# Antibody Fv design against a Tenacibaculum lipocalin-like domain-containing protein

Target sequence: MKRVIILLFLMLGTTSLSYSQELKTLVSGKWFVDSMKIGDEKFEFSDGKNWLELSPDGRYQVMMSNKEESGTWKLIAGAKELEFDNESFEENLKIEKITETMLLVSARNKETIYTMWLKK

Starting Fv, numbered sequentially along each chain: VH: QVHLVQSGAEVKEPGSSVTVSCKASGGTLSNYVISWVRQAPGQGLEWMGGIDPDSGTTTSAQRFQGRVTFTADESTTTVYMDLSSLRSDDTAVYYCARSLTFTLLKSGREHFDVFLSWGQGTLVTVSS VL: EIVMTQSPATLSLSSGERATLSCRASRSIDDRVAWYQQKPGQAPRLLIYDASVRETGFSARFAGSGSGTEFTLTISSLQSEDSAIYYCQQYYDTPSLTFGQGTKVEIK

Predicted structure:
């Protein structure tokens, strides 16, 4: 009786943690910008010079346009958003699609939607 | 797709001024710097400066400072280049061109100063 | 200001030959080089950006390479429609943008 109850609590707890942890595991790593869409214009940046590194311990580094910045990040799993503690990004990055090898994020600034395709 | 259409050719006297317009159609100016590049007959390309219509910020190449002014009218999606104190060596085709600007990082506006598309050109002839 | 030097001034080749155009920067500019094609009576047209990224609408016969101070545009099999003047441009030292003097490519 007690052993069954304990297993049930562990399974319920692991199910809730598993969703958030699985998303965080997919997002963590070093992502290289492949292309960007700014309004109606799409550009390729697949030379490895623009990247976002999301460490599992909540630290990040970003290289964009020869500017390197760092700080801490949070995953807002319910909203599928990446939040950054410093002023590196104007808006939270919305996760539009993610696989083990591809990350598609977007942000809005005023009238303009920015979309980034990143690869591991 | 943003398309740039320039005003027509002009014949000017030395010492006068010229205004060349550049109208963007098929979009807004909010993500573009509009730059001006001129080409004298048989010569290469010379960057003159430009304007970010969203901020109103202008830049000018040092050799044109004091003679060139850039303005924008967001309501008509039109940018203007005014060149004063014209000389015969100002005879050239004047192009407007757009480059990308955007605000992704809080540290400031990002610039991608590659000329993505060009107007058709405006011939300005300064007679003797 | 960063000076961009192109060579040769004129490149005369037969159809089907490989054209090699050089652009040298007066100091290191990473990969911040664009190439433009200008045909007679026309505005320049963006061909390559970031030294090697080819713009949509240009054949894979066009290839850009280089970094630092040395940059190359190659046309692998020259066609008659490739007759034009080609300009390199740096955008490393913004807002001070500069162009090379151009290389004229012509078919014999």
């Amino acid at each position: 009786m007690k052993r069954v109850i304990i297993l049930l609590f562990l399974m319920l707890g692991t199910t809730s943690l598993s969703y958030s942890q699985e998303l965080k595991t997919l997002v963590s790593g070093k992502w290289f910008v492949d292309s960007m869409k700014i309004g109606d214009e799409k550009f390729e940046f697949s030379d490895g010079k623009n990247w976002l590194e999301l460490s599992p311990d909540g630290r990040y580094q970003v290289m964009m346009s020869n500017k390197e910045e760092s700080g801490t990040w949070k995953l807002i799993a319910g909203a599928k958003e990446l939040e950054f503690d410093n002023e590196s990004f104007e808006e939270n990055l919305k996760i539009e699609k993610i696989t083990e090898t591809m990350l598609l994020v977007s942000a809005r600034n005023k009238e303009t939607i920015y979309t980034m395709w990143l690869k591991k | 797709q943003v398309h740039l259409v320039q005003s027509g050719a002009e014949v000017k006297e030395p010492g006068s001024s010229v205004t060349v317009s550049c109208k963007a159609s098929g979009g807004t100016l909010s993500n573009y710097v509009i730059s001006w590049v001129r080409q004298a007959p048989g010569q290469g390309l010379e960057w003159m400066g430009g304007i970010d219509p969203d901020s109103g910020t202008t830049t000018s190449a040092q050799r044109f400072q004091g003679r060139v002014t850039f303005t924008a009218d967001e309501s008509t999606t039109t940018v203007y280049m005014d060149l004063s104190s014209l000389r015969s060596d100002d005879t050239a085709v004047y192009y407007c061109a757009r480059s990308l600007t955007f605000t992704l990082l809080k540290s400031g506006r990002e610039h991608f100063d590659v000329f993505l598309s060009w107007g058709q050109g405006t011939l300005v002839t300064v007679s003797s | 200001e960063i000076v961009m030097t192109q060579s040769p001034a004129t490149l005369s080749l037969s159809s089907g030959e490989r054209a090699t155009l050089s652009c040298r920067a007066s100091r290191s500019i990473d990969d911040r080089v664009a190439w433009y094609q200008q045909k007679p009576g026309q505005a320049p047209r963006l061909l390559i950006y970031d030294a090697s990224v080819r713009e949509t609408g240009f054949s894979a016969r066009f290839a850009g390479s280089g970094s630092g101070t040395e940059f190359t545009l190659t046309i692998s099999s020259l066609q008659s429609e490739d007759s034009a003047i080609y300009y390199c441009q740096q955008y490393y030292d913004t807002p001070s943008l500069t162009f090379g003097q151009g290389t004229k490519v012509e078919i014999k």

Every structure and every effect on binding described here comes from computation, not experiment.

## VL D30->G

VL D30 forms a salt bridge with target K49. What happens without its side chain?

Predicted binding is unchanged, and the starting Fv remains the template. Glycine makes no lasting contact, so the bridge appears dispensable here.

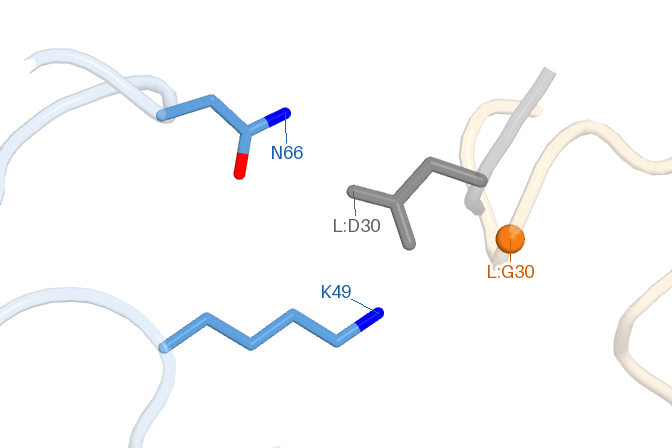
VL D30->G near target K49 and N66, with the old side chain gray, the new one orange and target residues blue. Dashes in these pictures mark polar contacts in a single prediction; a bond that most other predictions lack is treated as absent in the text.

## VH S30->P, VH N31->D and VL R32->F

VH S30 grazes target T112, VH N31 hydrogen-bonds to it, and VL R32 has no stable contact. How do proline, aspartate and phenylalanine fare?

Predicted affinity decreases sharply, and the template stays. The complex is too uncertain to read contacts from, and no single substitution can be blamed.

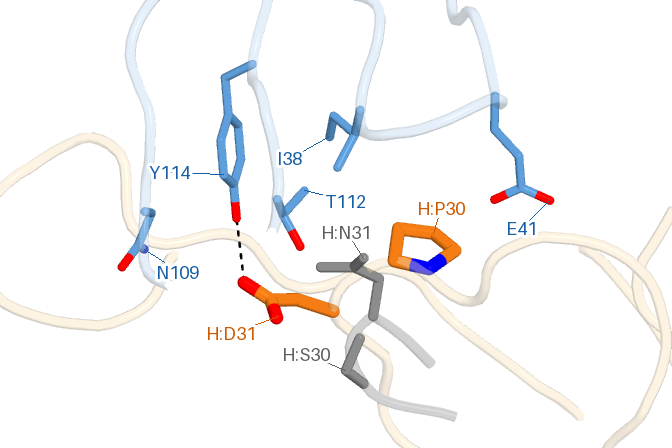
VH S30->P and N31->D with target I38, E41, N109, T112 and Y114.

## VH F102->L, VH L105->T and VL Y49->F

VH F102 lies against target M36, I38 and Y114, and VH L105 against M64, S88 and F89. VL Y49 hydrogen-bonds to the target's E44 backbone. What follows from trimming all three?

The set is predicted to be very damaging and is dropped. No reliable binding geometry emerges. Lost hydrophobic surface in CDR-H3 may contribute, but the effects cannot be separated.

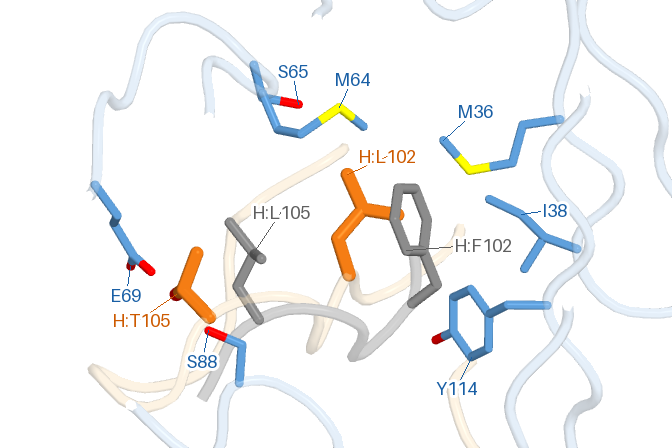
VH F102->L and L105->T among target M36, I38, M64, S65, E69, S88 and Y114.

## VH L100->F, VL R32->I and VL Y49->T

VH L100 touches target I38 and F43, VL R32 has no regular partner, and VL Y49 bonds to the E44 backbone. What does reshaping these positions do?

Predicted binding is reduced, so the template is kept. The Fv cannot be placed with confidence, leaving the cause open.

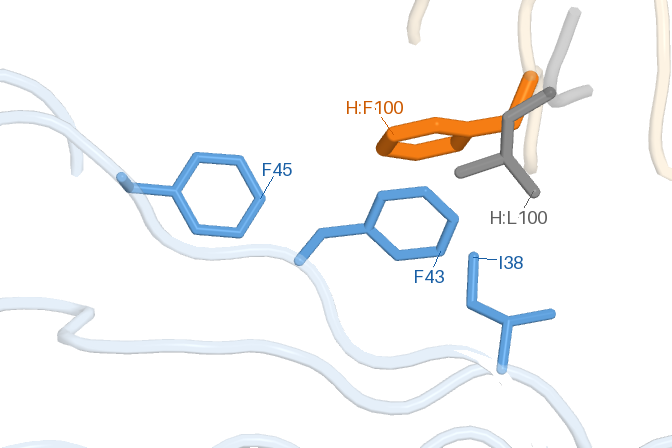
VH L100->F beside target I38, F43 and F45.

## VH S30->D, VH F102->P and VH S107->R

VH S30 brushes target T112, VH F102 covers M36, I38 and Y114, and VH S107 only skims K67 and E69. How does the interface take two charges and a proline?

Predicted affinity increases greatly, and this design becomes the template. VH D30 rests against target K110, though near the like-charged E111. VH P102 meets F43 and F45 and makes a backbone hydrogen bond to S65, while VH R107 still only skims its neighbours.

Elsewhere, VH N31 bonds to target N109 and, with VH L104, reaches Y114. VH Y32 loses E41, and VH E110 loses S65 and K67. Proline may hold CDR-H3 in a better-fitting shape, but no substitution is tested alone.

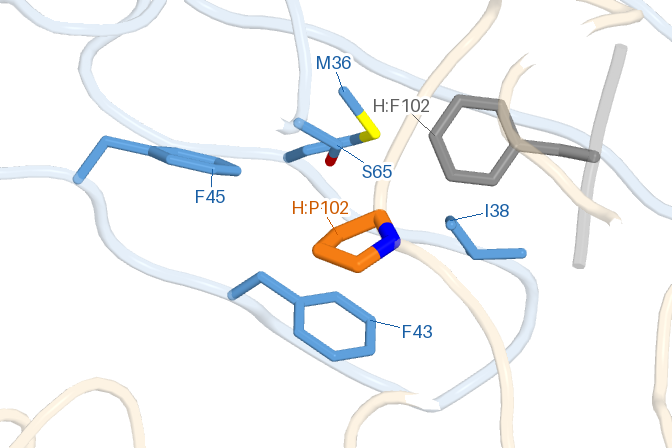
VH F102->P with target M36, I38, F43, F45 and S65, the old binder laid onto the new pose.

## VL D30->N

VL D30 still pairs with target K49. Can a neutral amide of similar size stand in?

This is expected to hurt binding and is not kept. Asparagine finds no steady partner. Glycine gave up the same bridge without penalty in the earlier template, so the contacts alone do not explain the decline.

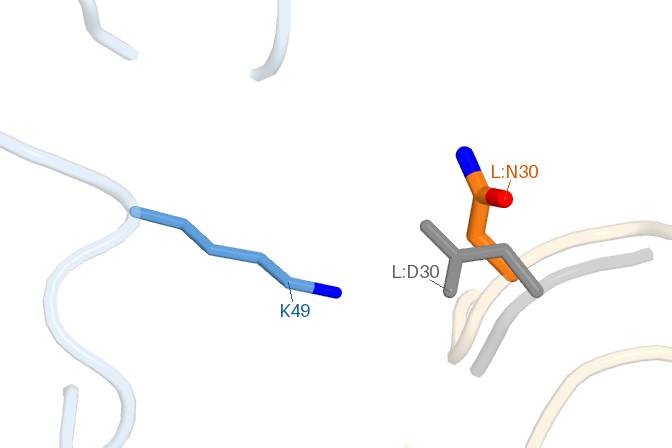
VL D30->N near target K49.

## VL Y49->F

Framework residue VL Y49 sits against target F43 and bonds to the E44 backbone. What does removing just its hydroxyl do?

Predicted binding is improved, giving a new template. VL F49 keeps F43 as the pose shifts. VL L46 joins it there, VL R32 bonds to the target's S65 backbone, and VH Q1 reaches D40. VH L100 leaves F43, and the salt bridges from VH D54 to K110 and VH R98 to E41 disappear.

A nonpolar ring probably suits F43, although the shift complicates that reading. This substitution also belonged to an earlier set with a poor prediction, showing how little a set reveals about one member.

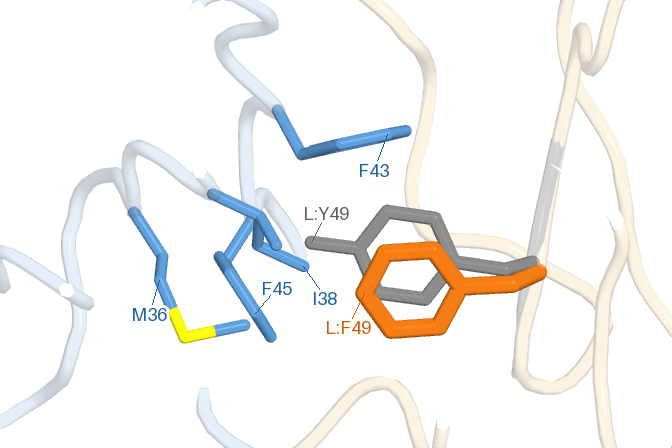
VL Y49->F with target M36, I38, F43 and F45, the old binder laid onto the new pose.

## VH D30->L

In this template, VH D30 has no persistent target contact. What does a hydrophobic side chain make of the position?

Leucine is predicted to be tolerated, without displacing the template. It only grazes target K110, suggesting that the aspartate's charge matters little in this pose.

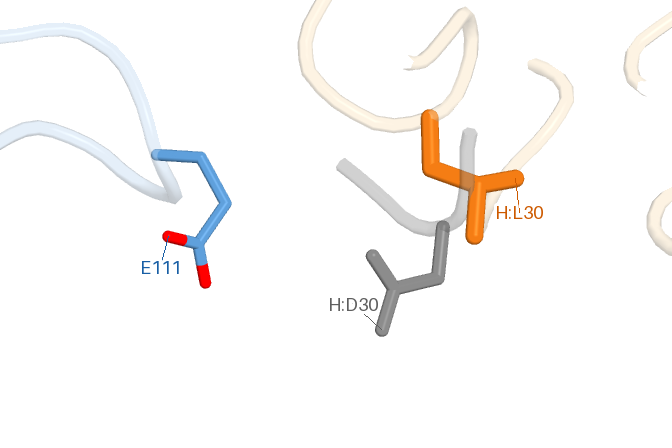
VH D30->L near target E111.

## VL E55->A

VL E55 touches target F43 and lies close to the acidic E41. What happens when it shrinks to alanine?

The substitution is predicted to boost binding and enters the template. Alanine still touches F43 but carries no charge. Relief of repulsion from E41 is the likely reason.

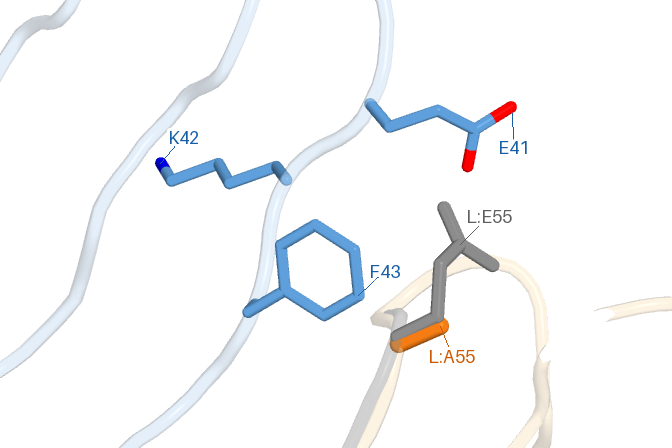
VL E55->A beside target E41, K42 and F43.

## VH L104->V

VH L104 nestles against target F89, Y114 and M116. How does a shorter, branched residue compare?

Predicted binding is unchanged, and the template keeps leucine. Valine reaches the same partners, and VH L105 adds a backbone hydrogen bond to target N109. This hydrophobic patch seems to accept either size.

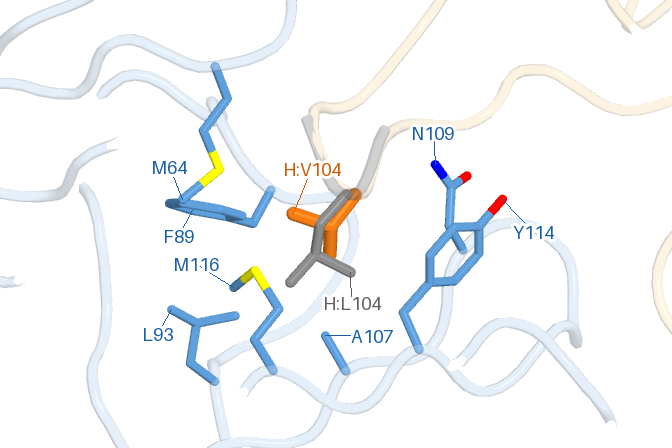
VH L104->V among target M64, F89, L93, A107, N109, Y114 and M116.

## VH L116->D

VH L116 leans against target E41. What is the effect of an aspartate here?

It is predicted to diminish binding severely and is discarded. VH D116 holds no steady contact, and the pose moves. VL L46 loses target F43, VH N31 trades E111 for N109, and VH R98 trades T112 for a salt bridge with E41. VL D31 gains a bridge to K49. The new pairings evidently fail to make up for replacing a nonpolar contact with an acid near E41.

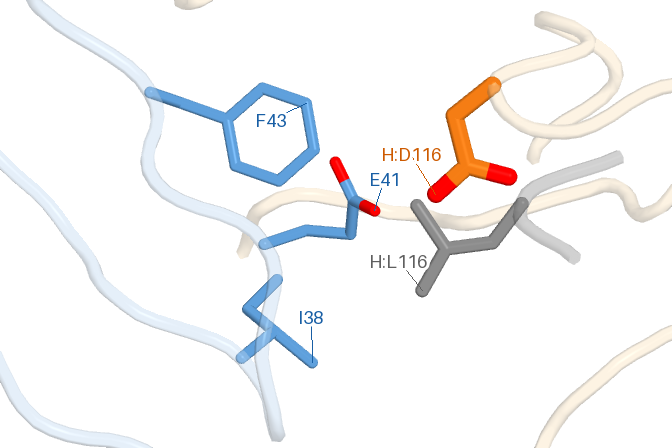
VH L116->D with target I38, E41 and F43.

## VH K106->L, VL D31->S and VL A55->L

VH K106 forms a salt bridge with target E87, shares a backbone hydrogen bond with S88, and lies along F89 and E90. VL D31 brushes N66, and VL A55 touches F43. How do two leucines and a serine compare?

Predicted affinity falls steeply, so the template stands. VH L106 still bonds to S88 but now faces M64, K67 and E69. VL S31 engages S65, and VL L55 touches E41 and F43. VH L105 abandons target M64, S88 and F89 for L52 and N86, while VH L104 gains M36. Losing the E87 bridge and rearranging CDR-H3 is a plausible cause, though the VL substitutions may contribute.

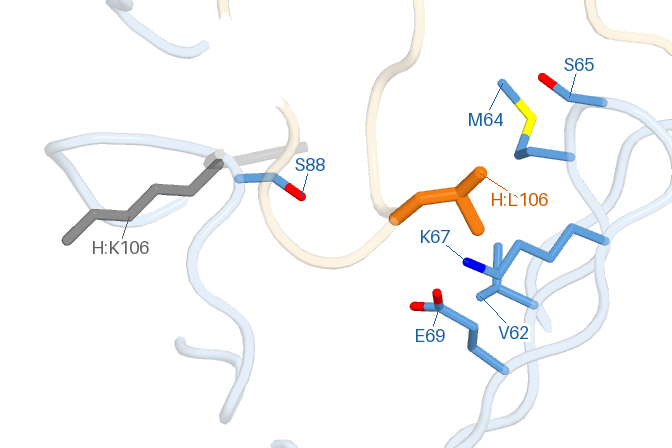
VH K106->L with target V62, M64, S65, K67, E69 and S88, the old binder laid onto the new pose.

## VL D30->Y

VL D30 now only grazes target N66. What difference does a large aromatic ring make?

Predicted binding holds level, and the template is retained. Tyrosine also just grazes N66, so the position appears peripheral in this pose.

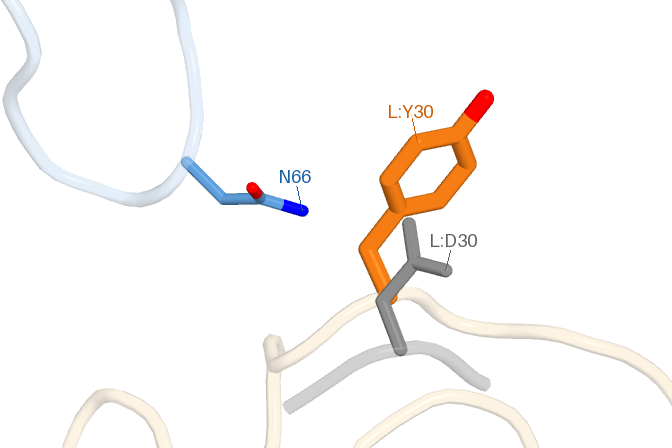
VL D30->Y near target N66.

## VL T56->Y

VL T56 touches target K42 and F43, and bonds to the K42 backbone through both its main chain and its side chain. How does tyrosine fare?

It is predicted to be tolerated but is not adopted. VL Y56 keeps the main-chain bond and the contact with K42, losing the side-chain bond and F43. VH H111 gains target K110. The preserved backbone pairing may be what matters most.

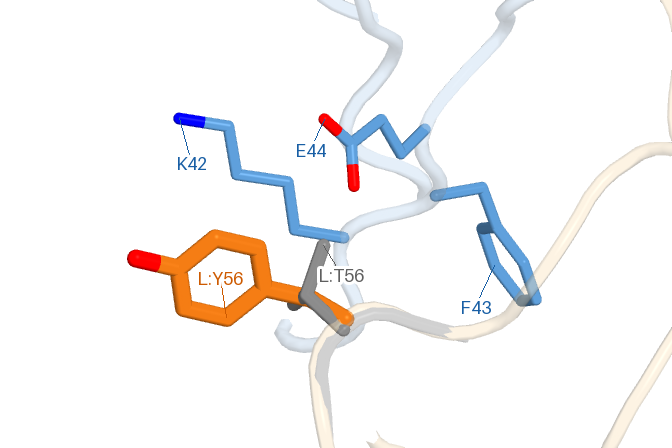
VL T56->Y beside target K42, F43 and E44.

## VH D30->L, VH N31->S and VL V53->F

Here the VH D30 backbone bonds to target K110, VH N31 lies against K110 and E111, and VL V53 meets F43 and F45. What do these substitutions do together?

Predicted binding is greatly reduced, and the set is rejected. VH L30 only skims K110, and VH S31 retains just E111. VL F53 keeps F45 but exchanges F43 for N50, while VL S52 loses its bond to D47 and VL F49 gains I38. Since VH D30->L alone was neutral in an earlier template, suspicion falls on the other two, perhaps a ring too bulky for the valine's site.

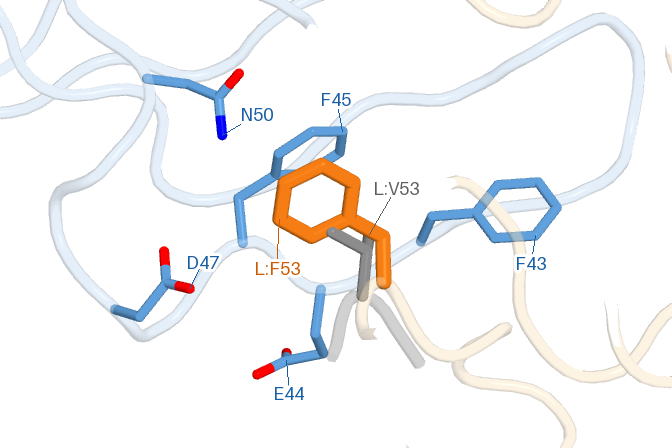
VL V53->F with target F43, E44, F45, D47 and N50.

## The resulting Fv

The best design carries VH S30->D, F102->P and S107->R, with VL Y49->F and E55->A. Its interface is modelled with confidence, and predicted binding is greatly improved over the start.

Final sequence: VH: QVHLVQSGAEVKEPGSSVTVSCKASGGTLDNYVISWVRQAPGQGLEWMGGIDPDSGTTTSAQRFQGRVTFTADESTTTVYMDLSSLRSDDTAVYYCARSLTPTLLKRGREHFDVFLSWGQGTLVTVSS VL: EIVMTQSPATLSLSSGERATLSCRASRSIDDRVAWYQQKPGQAPRLLIFDASVRATGFSARFAGSGSGTEFTLTISSLQSEDSAIYYCQQYYDTPSLTFGQGTKVEIK

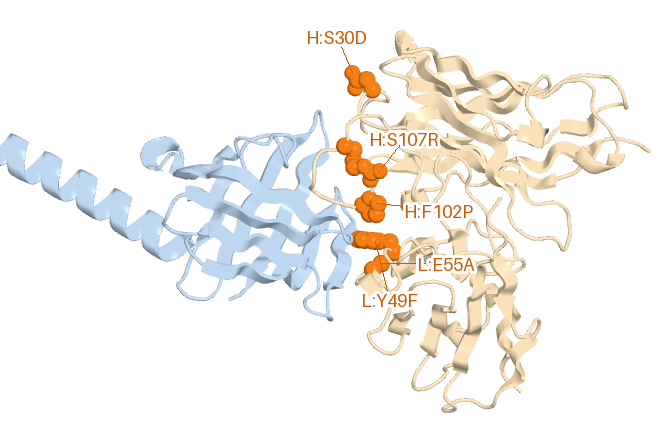
The whole final complex, with the target pale blue, the binder pale orange and side chains that differ from the start as orange spheres.

## What this target wants from a binder

The predictions favor nonpolar side chains around target F43, supplied by VL L46, F49, V53 and A55. Alongside them, VL R54 and T56 pair with the backbone of target E44 and K42, and R54 adds a salt bridge to E44.

In CDR-H3, they favor aliphatic residues: VH L100 on target I38, leucine or valine at VH 104 on F89, Y114 and M116, and VH L105 on V62, M64 and F89. VH K106 supplies a positive charge for E87 and a backbone bond to S88. VH P102 belongs to the most advantageous set, though its own share is unknown. VH T28, D30, N31, D54 and R98 provide polar support along target K110 to T112.

Above all, the predictions disfavor acids near target E41, at VL 55 or VH 116. More tentatively, they argue against enlarging VL V53, replacing VH N31, or disturbing VH L105 and K106, all tried only in combination.